# Editing a nanobody against a Chitinophaga ECF sigma factor

The target is an RNA polymerase sigma-70 factor of the ECF subfamily, from Chitinophaga.

Target sequence: MRDENLSISELLVRTADGDETAFAQIHQHYWNEVYALALAFLKSPALAEDIIQEVFIKLWLKRTQLTEIQEFTPYLMVMVRNEIISHLRKAATRQKQLEQYSNGSLSLQELPAASITETTAVINSALASLPPKQQQIFAMSREQGLSHEAIAAQTGLSKKTVANTITIALNAIRTYLHRNGYLYWTGIPLLIKAFQNF

Starting nanobody, numbered sequentially along the chain: QVQLQESGGGLVQAGGSLRLSCAASGSISSISLMGWYRQAPGKQRELVAVIFDVLINYADSVKGRFTISRDNAKNTVYLQMDSLRPEDTAVYYCNALDLSSGSSNYWGQGTQVTVSS

Every structure and every effect on binding described here comes from computation, not experiment.

## 1. Positions 56 and 97

The first variant changes the binder's isoleucine 56 to proline and leucine 97 to isoleucine. Ile56, in CDR2, rests against target Arg174, and Leu97, in CDR3, against target Phe195. The pair is predicted to render the binder less potent than the template, here the starting design. No reliable pose emerges; proline may distort CDR2, but the edits are confounded.

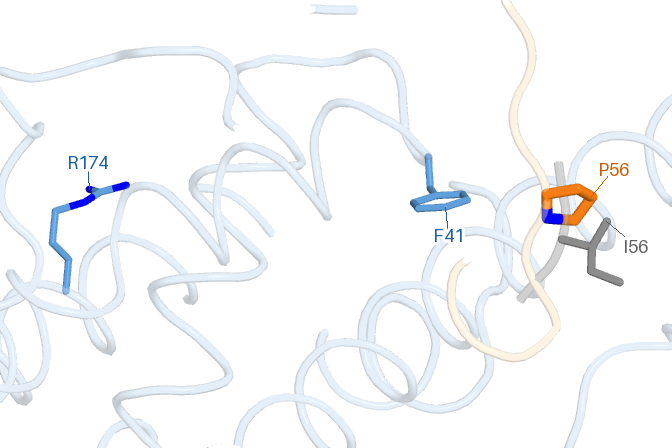
Isoleucine 56 to proline near target Phe41 and Arg174, with the old side chain gray, the new one orange and target residues blue. Here and below, any dashes link polar atoms that lie close in one sampled model; some don't hold up in repeat predictions, and the text doesn't count them.

## 2. Positions 53 and 54

In CDR2, aspartate 53 goes to lysine and valine 54 to tyrosine. Asp53 forms salt bridges with target Arg81 and Arg142, while Val54 contacts target Arg81, Ile173 and Leu177. Predicted binding suffers greatly, and the pose is uncertain. Lysine would bring positive charge among arginines, and tyrosine may be too bulky.

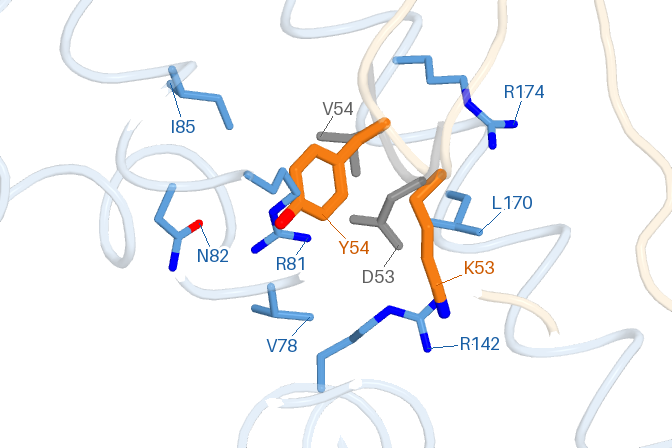
Aspartate 53 to lysine and valine 54 to tyrosine, overlaid on the template's pose, near target Arg81, Arg142 and Arg174.

## 3. Position 99

Consider leucine 99 to aspartate, at a CDR3 residue lying against target Glu33 and Met77. It is predicted to hurt binding severely, leaving no dependable pose. Aspartate probably both forfeits nonpolar contact and repels the glutamate.

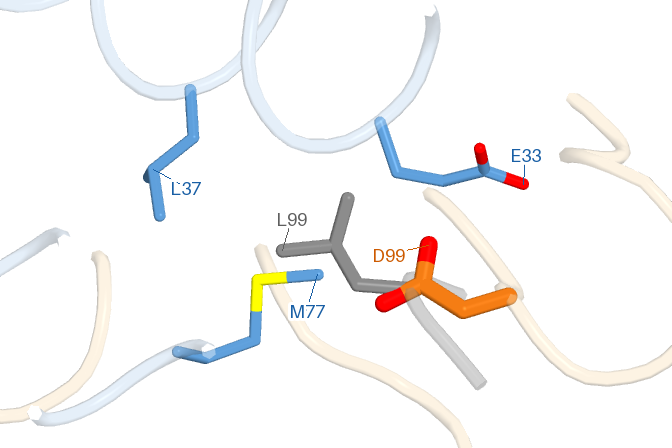
Leucine 99 to aspartate, overlaid on the template's pose, near target Glu33, Leu37 and Met77.

## 4. Positions 53 and 56

Aspartate 53 to asparagine accompanies isoleucine 56 to methionine. Besides its salt bridges, Asp53 makes a backbone hydrogen bond to target Arg174, which Ile56 also touches. The edits are predicted to render the binder far less potent, with its placement unresolved. Asparagine keeps the shape but lacks the charge, a plausible cause, although methionine may contribute.

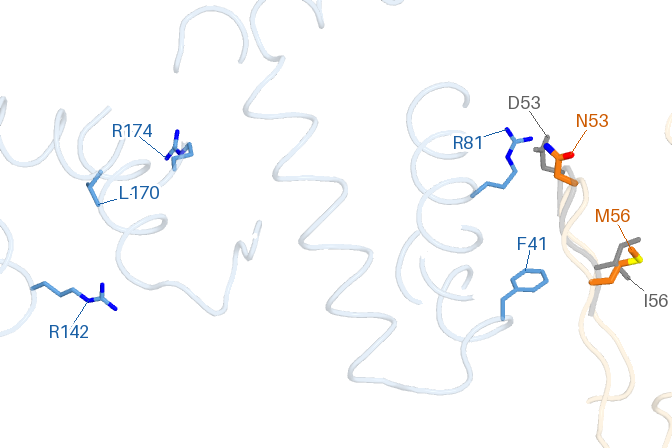
Aspartate 53 to asparagine and isoleucine 56 to methionine near target Arg81, Arg142 and Arg174.

## 5. Positions 54 and 55

Valine 54 to glutamate is paired with leucine 55 to alanine. Val54 touches target Arg81, Ile173 and Leu177; Leu55 touches target Phe41 and Ile84. Modelled binding drops sharply, and no convincing pose forms. Both edits likely weaken hydrophobic packing, one by adding charge and the other by removing bulk.

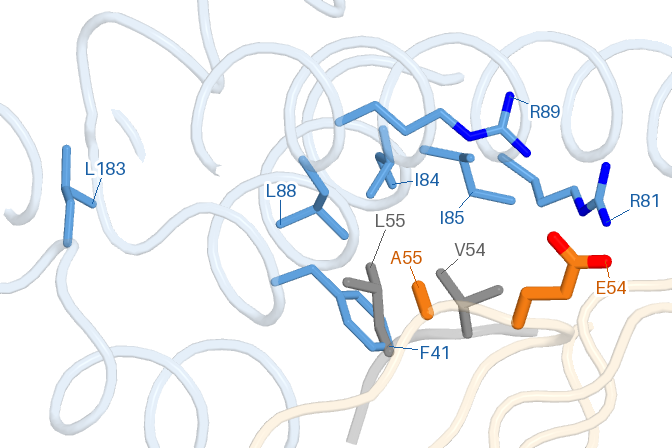
Valine 54 to glutamate and leucine 55 to alanine near target Phe41, Arg81 and Ile84.

## 6. Position 57

Take asparagine 57 to valine. This CDR2 asparagine hydrogen-bonds to the backbone of target Ala40 and contacts target Phe41 and Trp185. The edit is predicted to hurt binding, and the pose becomes doubtful. Valine's side chain cannot hydrogen-bond, which may explain the loss.

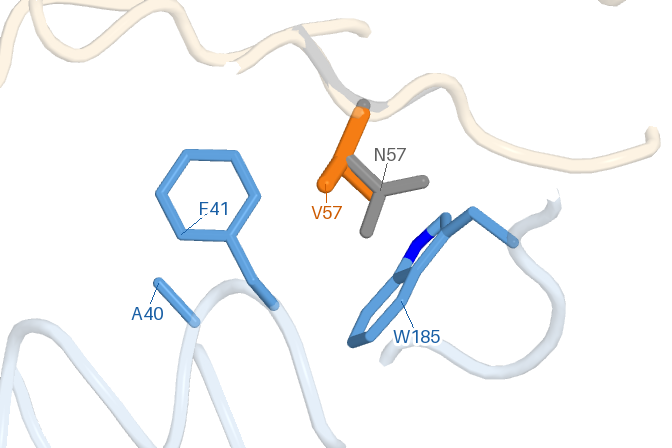
Asparagine 57 to valine, overlaid on the template's pose, near target Ala40, Phe41 and Trp185.

## 7. Positions 59 and 97

Alanine 59 to threonine, in CDR2, joins leucine 97 to isoleucine. The old residues touch target Ile188 and Phe195, respectively. The pair leaves the binder about as potent as the template in the prediction. Thr59 grazes target Trp185, and Ile97 retains the Phe195 contact. Its apparent tolerance points to Pro56 as the liability in variant 1.

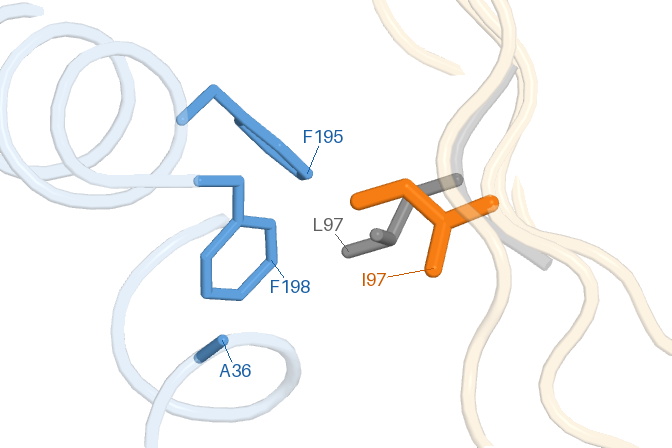
Leucine 97 to isoleucine near target Ala36, Phe195 and Phe198.

## 8. Position 101

Serine 101 to aspartate alters a CDR3 residue with no persistent target contact. Computed binding is essentially unaffected. Asp101 also stays clear of the target, presumably why its charge matters little, although binder Leu47 loses touch with target Ile188.

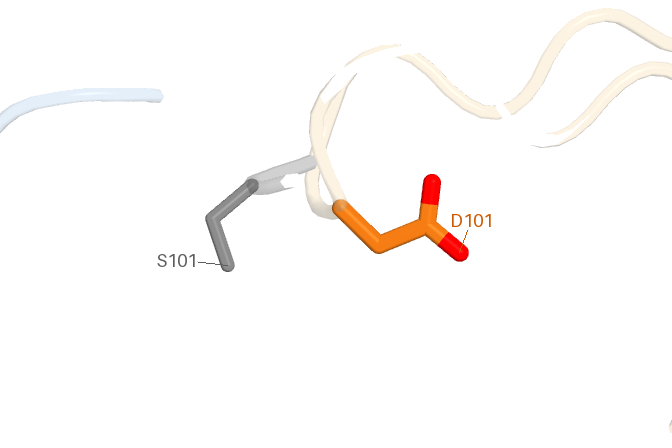
Serine 101 to aspartate, with the template overlaid on the variant's pose and no target residue close enough to draw.

## 9. Positions 30 and 51

Consider serine 30 to proline, in CDR1, with isoleucine 51 to serine, in CDR2. Ser30 brushes target His148, and Ile51 leans on target Arg174. The edits scarcely change predicted binding. Pro30 makes no lasting contact, and Ser51 skims target Phe41. As the pose shifts, binder Ile31 gains target Thr73, while losses include binder Asp53's salt bridge to target Arg142. These changes may offset one another.

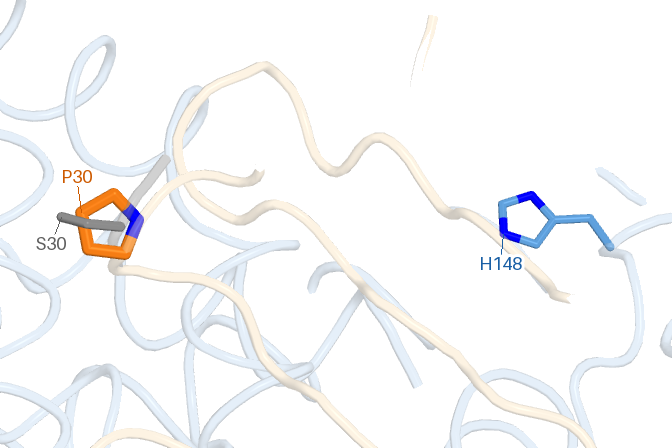
Serine 30 to proline near target His148.

## 10. Position 31

Isoleucine 31 to phenylalanine enlarges a CDR1 residue touching target Pro74 and Met77. It is predicted to render the binder far more potent, and this variant becomes the template. Phe31 keeps those contacts and reaches target Val78 and Arg142. Binder Val54 gains a backbone hydrogen bond to target Arg174, while binder Phe52 loses target Met77. The ring probably fills this largely nonpolar patch more completely, and aromatic faces pack well against arginine.

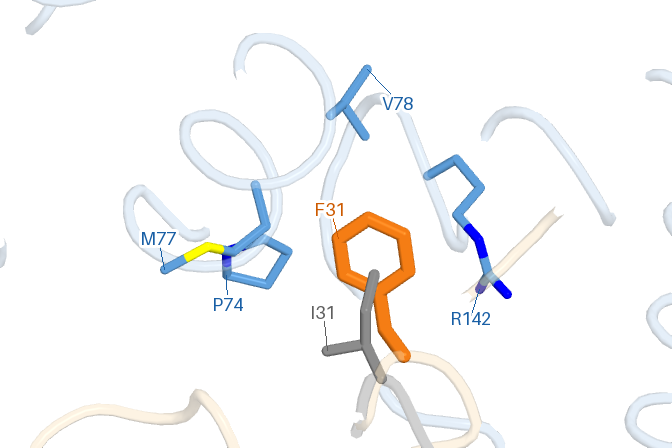
Isoleucine 31 to phenylalanine near target Pro74, Met77, Val78 and Arg142.

## 11. Positions 53 and 55

Aspartate 53 goes to tyrosine and leucine 55 to methionine. Asp53 pairs with target Arg81 and Arg142; Leu55 now contacts target Phe41, Arg81, Ile84 and Ile85. Predicted binding suffers heavily, with no trustworthy pose. Losing the negative charge is again a likely cause, though methionine's share is unknown.

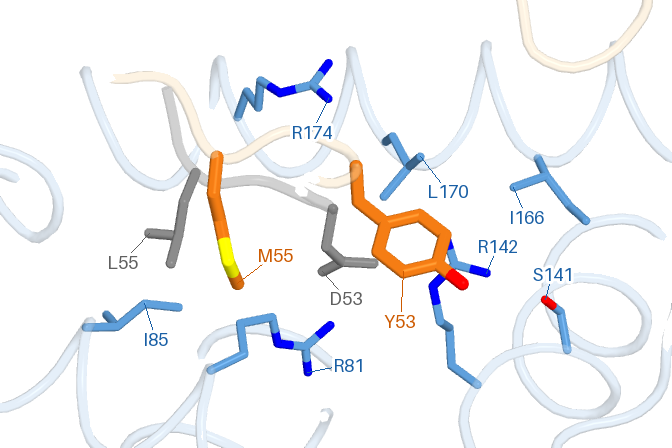
Aspartate 53 to tyrosine and leucine 55 to methionine, overlaid on the template's pose, near target Arg81, Ile85 and Arg142.

## 12. Positions 54 and 103

Take valine 54 to methionine with serine 103 to arginine. Val54 sits against target Arg81, Ile173 and Leu177, and Ser103, in CDR3, hydrogen-bonds to target Glu33. The pair is expected to hurt binding greatly, and the pose is unresolved. Arginine could in principle complement the glutamate, but either longer side chain may crowd its site.

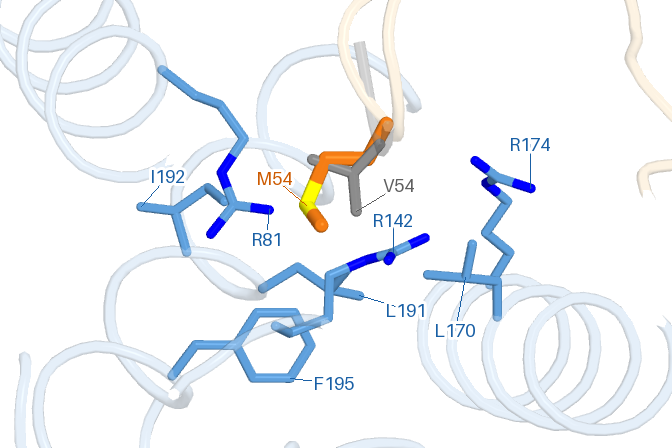
Valine 54 to methionine near target Arg81, Leu170 and Arg174.

## 13. Positions 31 and 105

Phenylalanine 31 to lysine comes with asparagine 105 to serine, in CDR3. Phe31 covers target Pro74, Met77, Val78 and Arg142; Asn105 hydrogen-bonds to the backbone of target Phe195. The edits are predicted to render the binder far less potent, without a credible pose. Lysine plausibly suits neither the nonpolar patch nor its arginine, but its effect is not isolated.

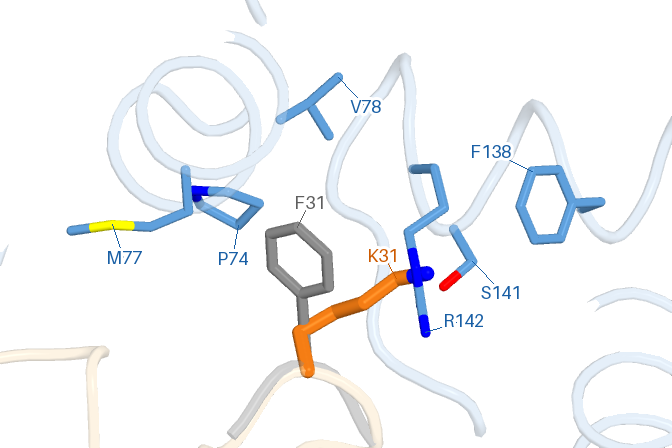
Phenylalanine 31 to lysine, overlaid on the template's pose, near target Met77, Val78 and Arg142.

## 14. Position 31

Phenylalanine 31 to valine replaces the ring on that same patch. Modelled binding suffers. Val31 touches target Pro74 and Arg142 but misses Met77 and Val78, and binder Val54 loses its hydrogen bond to target Arg174. Hydrophobicity alone seems insufficient: the site also calls for reach.

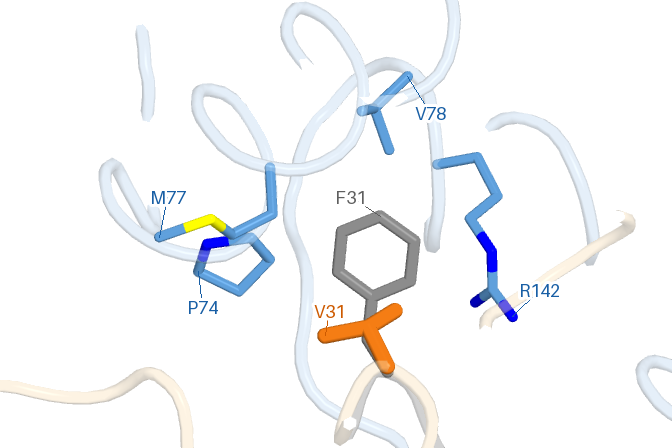
Phenylalanine 31 to valine near target Pro74, Met77, Val78 and Arg142.

## 15. Positions 51 and 105

Consider isoleucine 51 to asparagine with asparagine 105 to glycine. The old residues contact target Arg174 and the backbone of target Phe195, respectively. The pair is predicted to help binding, and both edits enter the template. Asn51 only grazes target Phe41 and Arg174, and Gly105 has no stable contact. In the binder's framework, Asp60 gains a salt bridge to target Lys43 and Leu47 meets target Ala40, while Ala73 loses target Asn164. The benefit may be indirect, and neither edit can be credited alone.

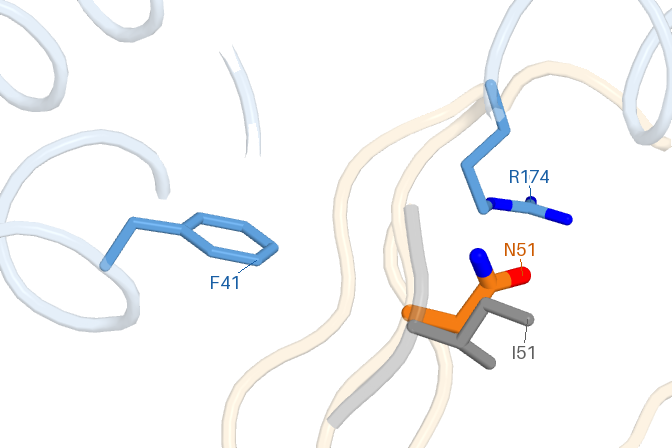
Isoleucine 51 to asparagine near target Phe41 and Arg174.

## 16. Position 104

Serine 104 to lysine changes a CDR3 residue in slight contact with target Glu33. It is predicted to render the binder far less potent. Lys104 finds no steady partner, and the pose shifts: binder Leu55 gains target Arg81, while binder Phe52 loses it and Leu47 leaves target Ala40. The local contacts do not explain so large a loss.

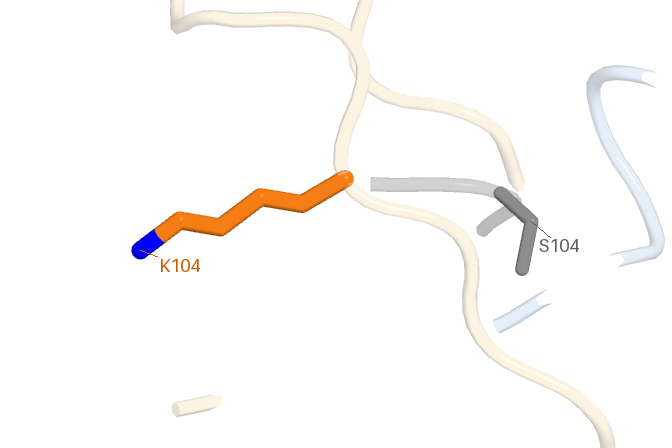
Serine 104 to lysine, with the template overlaid on the variant's pose and no target residue close enough to draw.

## What the target asks of a binder

The best design is variant 15, carrying Phe31, Asn51 and Gly105. Its interface is confidently modelled, and its predicted binding far exceeds that of the start.

Final sequence: QVQLQESGGGLVQAGGSLRLSCAASGSISSFSLMGWYRQAPGKQRELVAVNFDVLINYADSVKGRFTISRDNAKNTVYLQMDSLRPEDTAVYYCNALDLSSGSSGYWGQGTQVTVSS

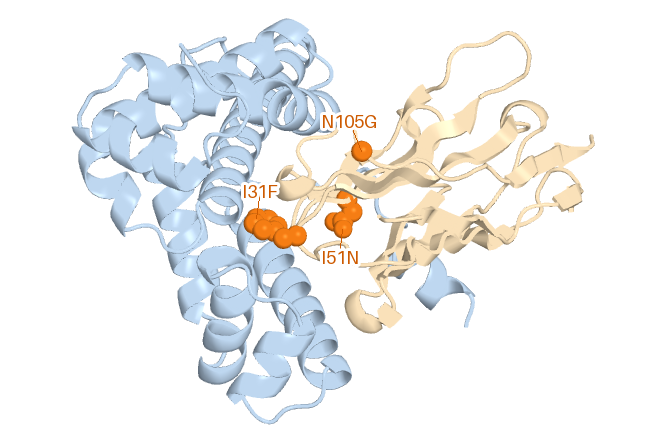
The final complex, with the target pale blue, the binder pale orange and side chains that differ from the start as orange spheres.

The predictions favor a large aromatic side chain at binder position 31, against target Met77, Val78 and Arg142. In CDR2, they favor acidic Asp53 between target Arg81 and Arg142, compact Val54 against target Ile173 and Leu177, and nonpolar Leu55 and Ile56, although these residues were edited only in pairs. Binder Phe52, never edited, also contributes packing against target Leu37, Phe41, Met77 and Arg81. Position 57 appears to need a hydrogen-bond donor for the backbone of target Ala40, and position 99 a hydrophobic side chain for target Met77.

Binder positions 51, 59, 97, 101 and 105 tolerate some change. The predictions argue against shrinking or charging position 31, removing the charge at 53, and placing proline at 56, aspartate at 99 or lysine at 104.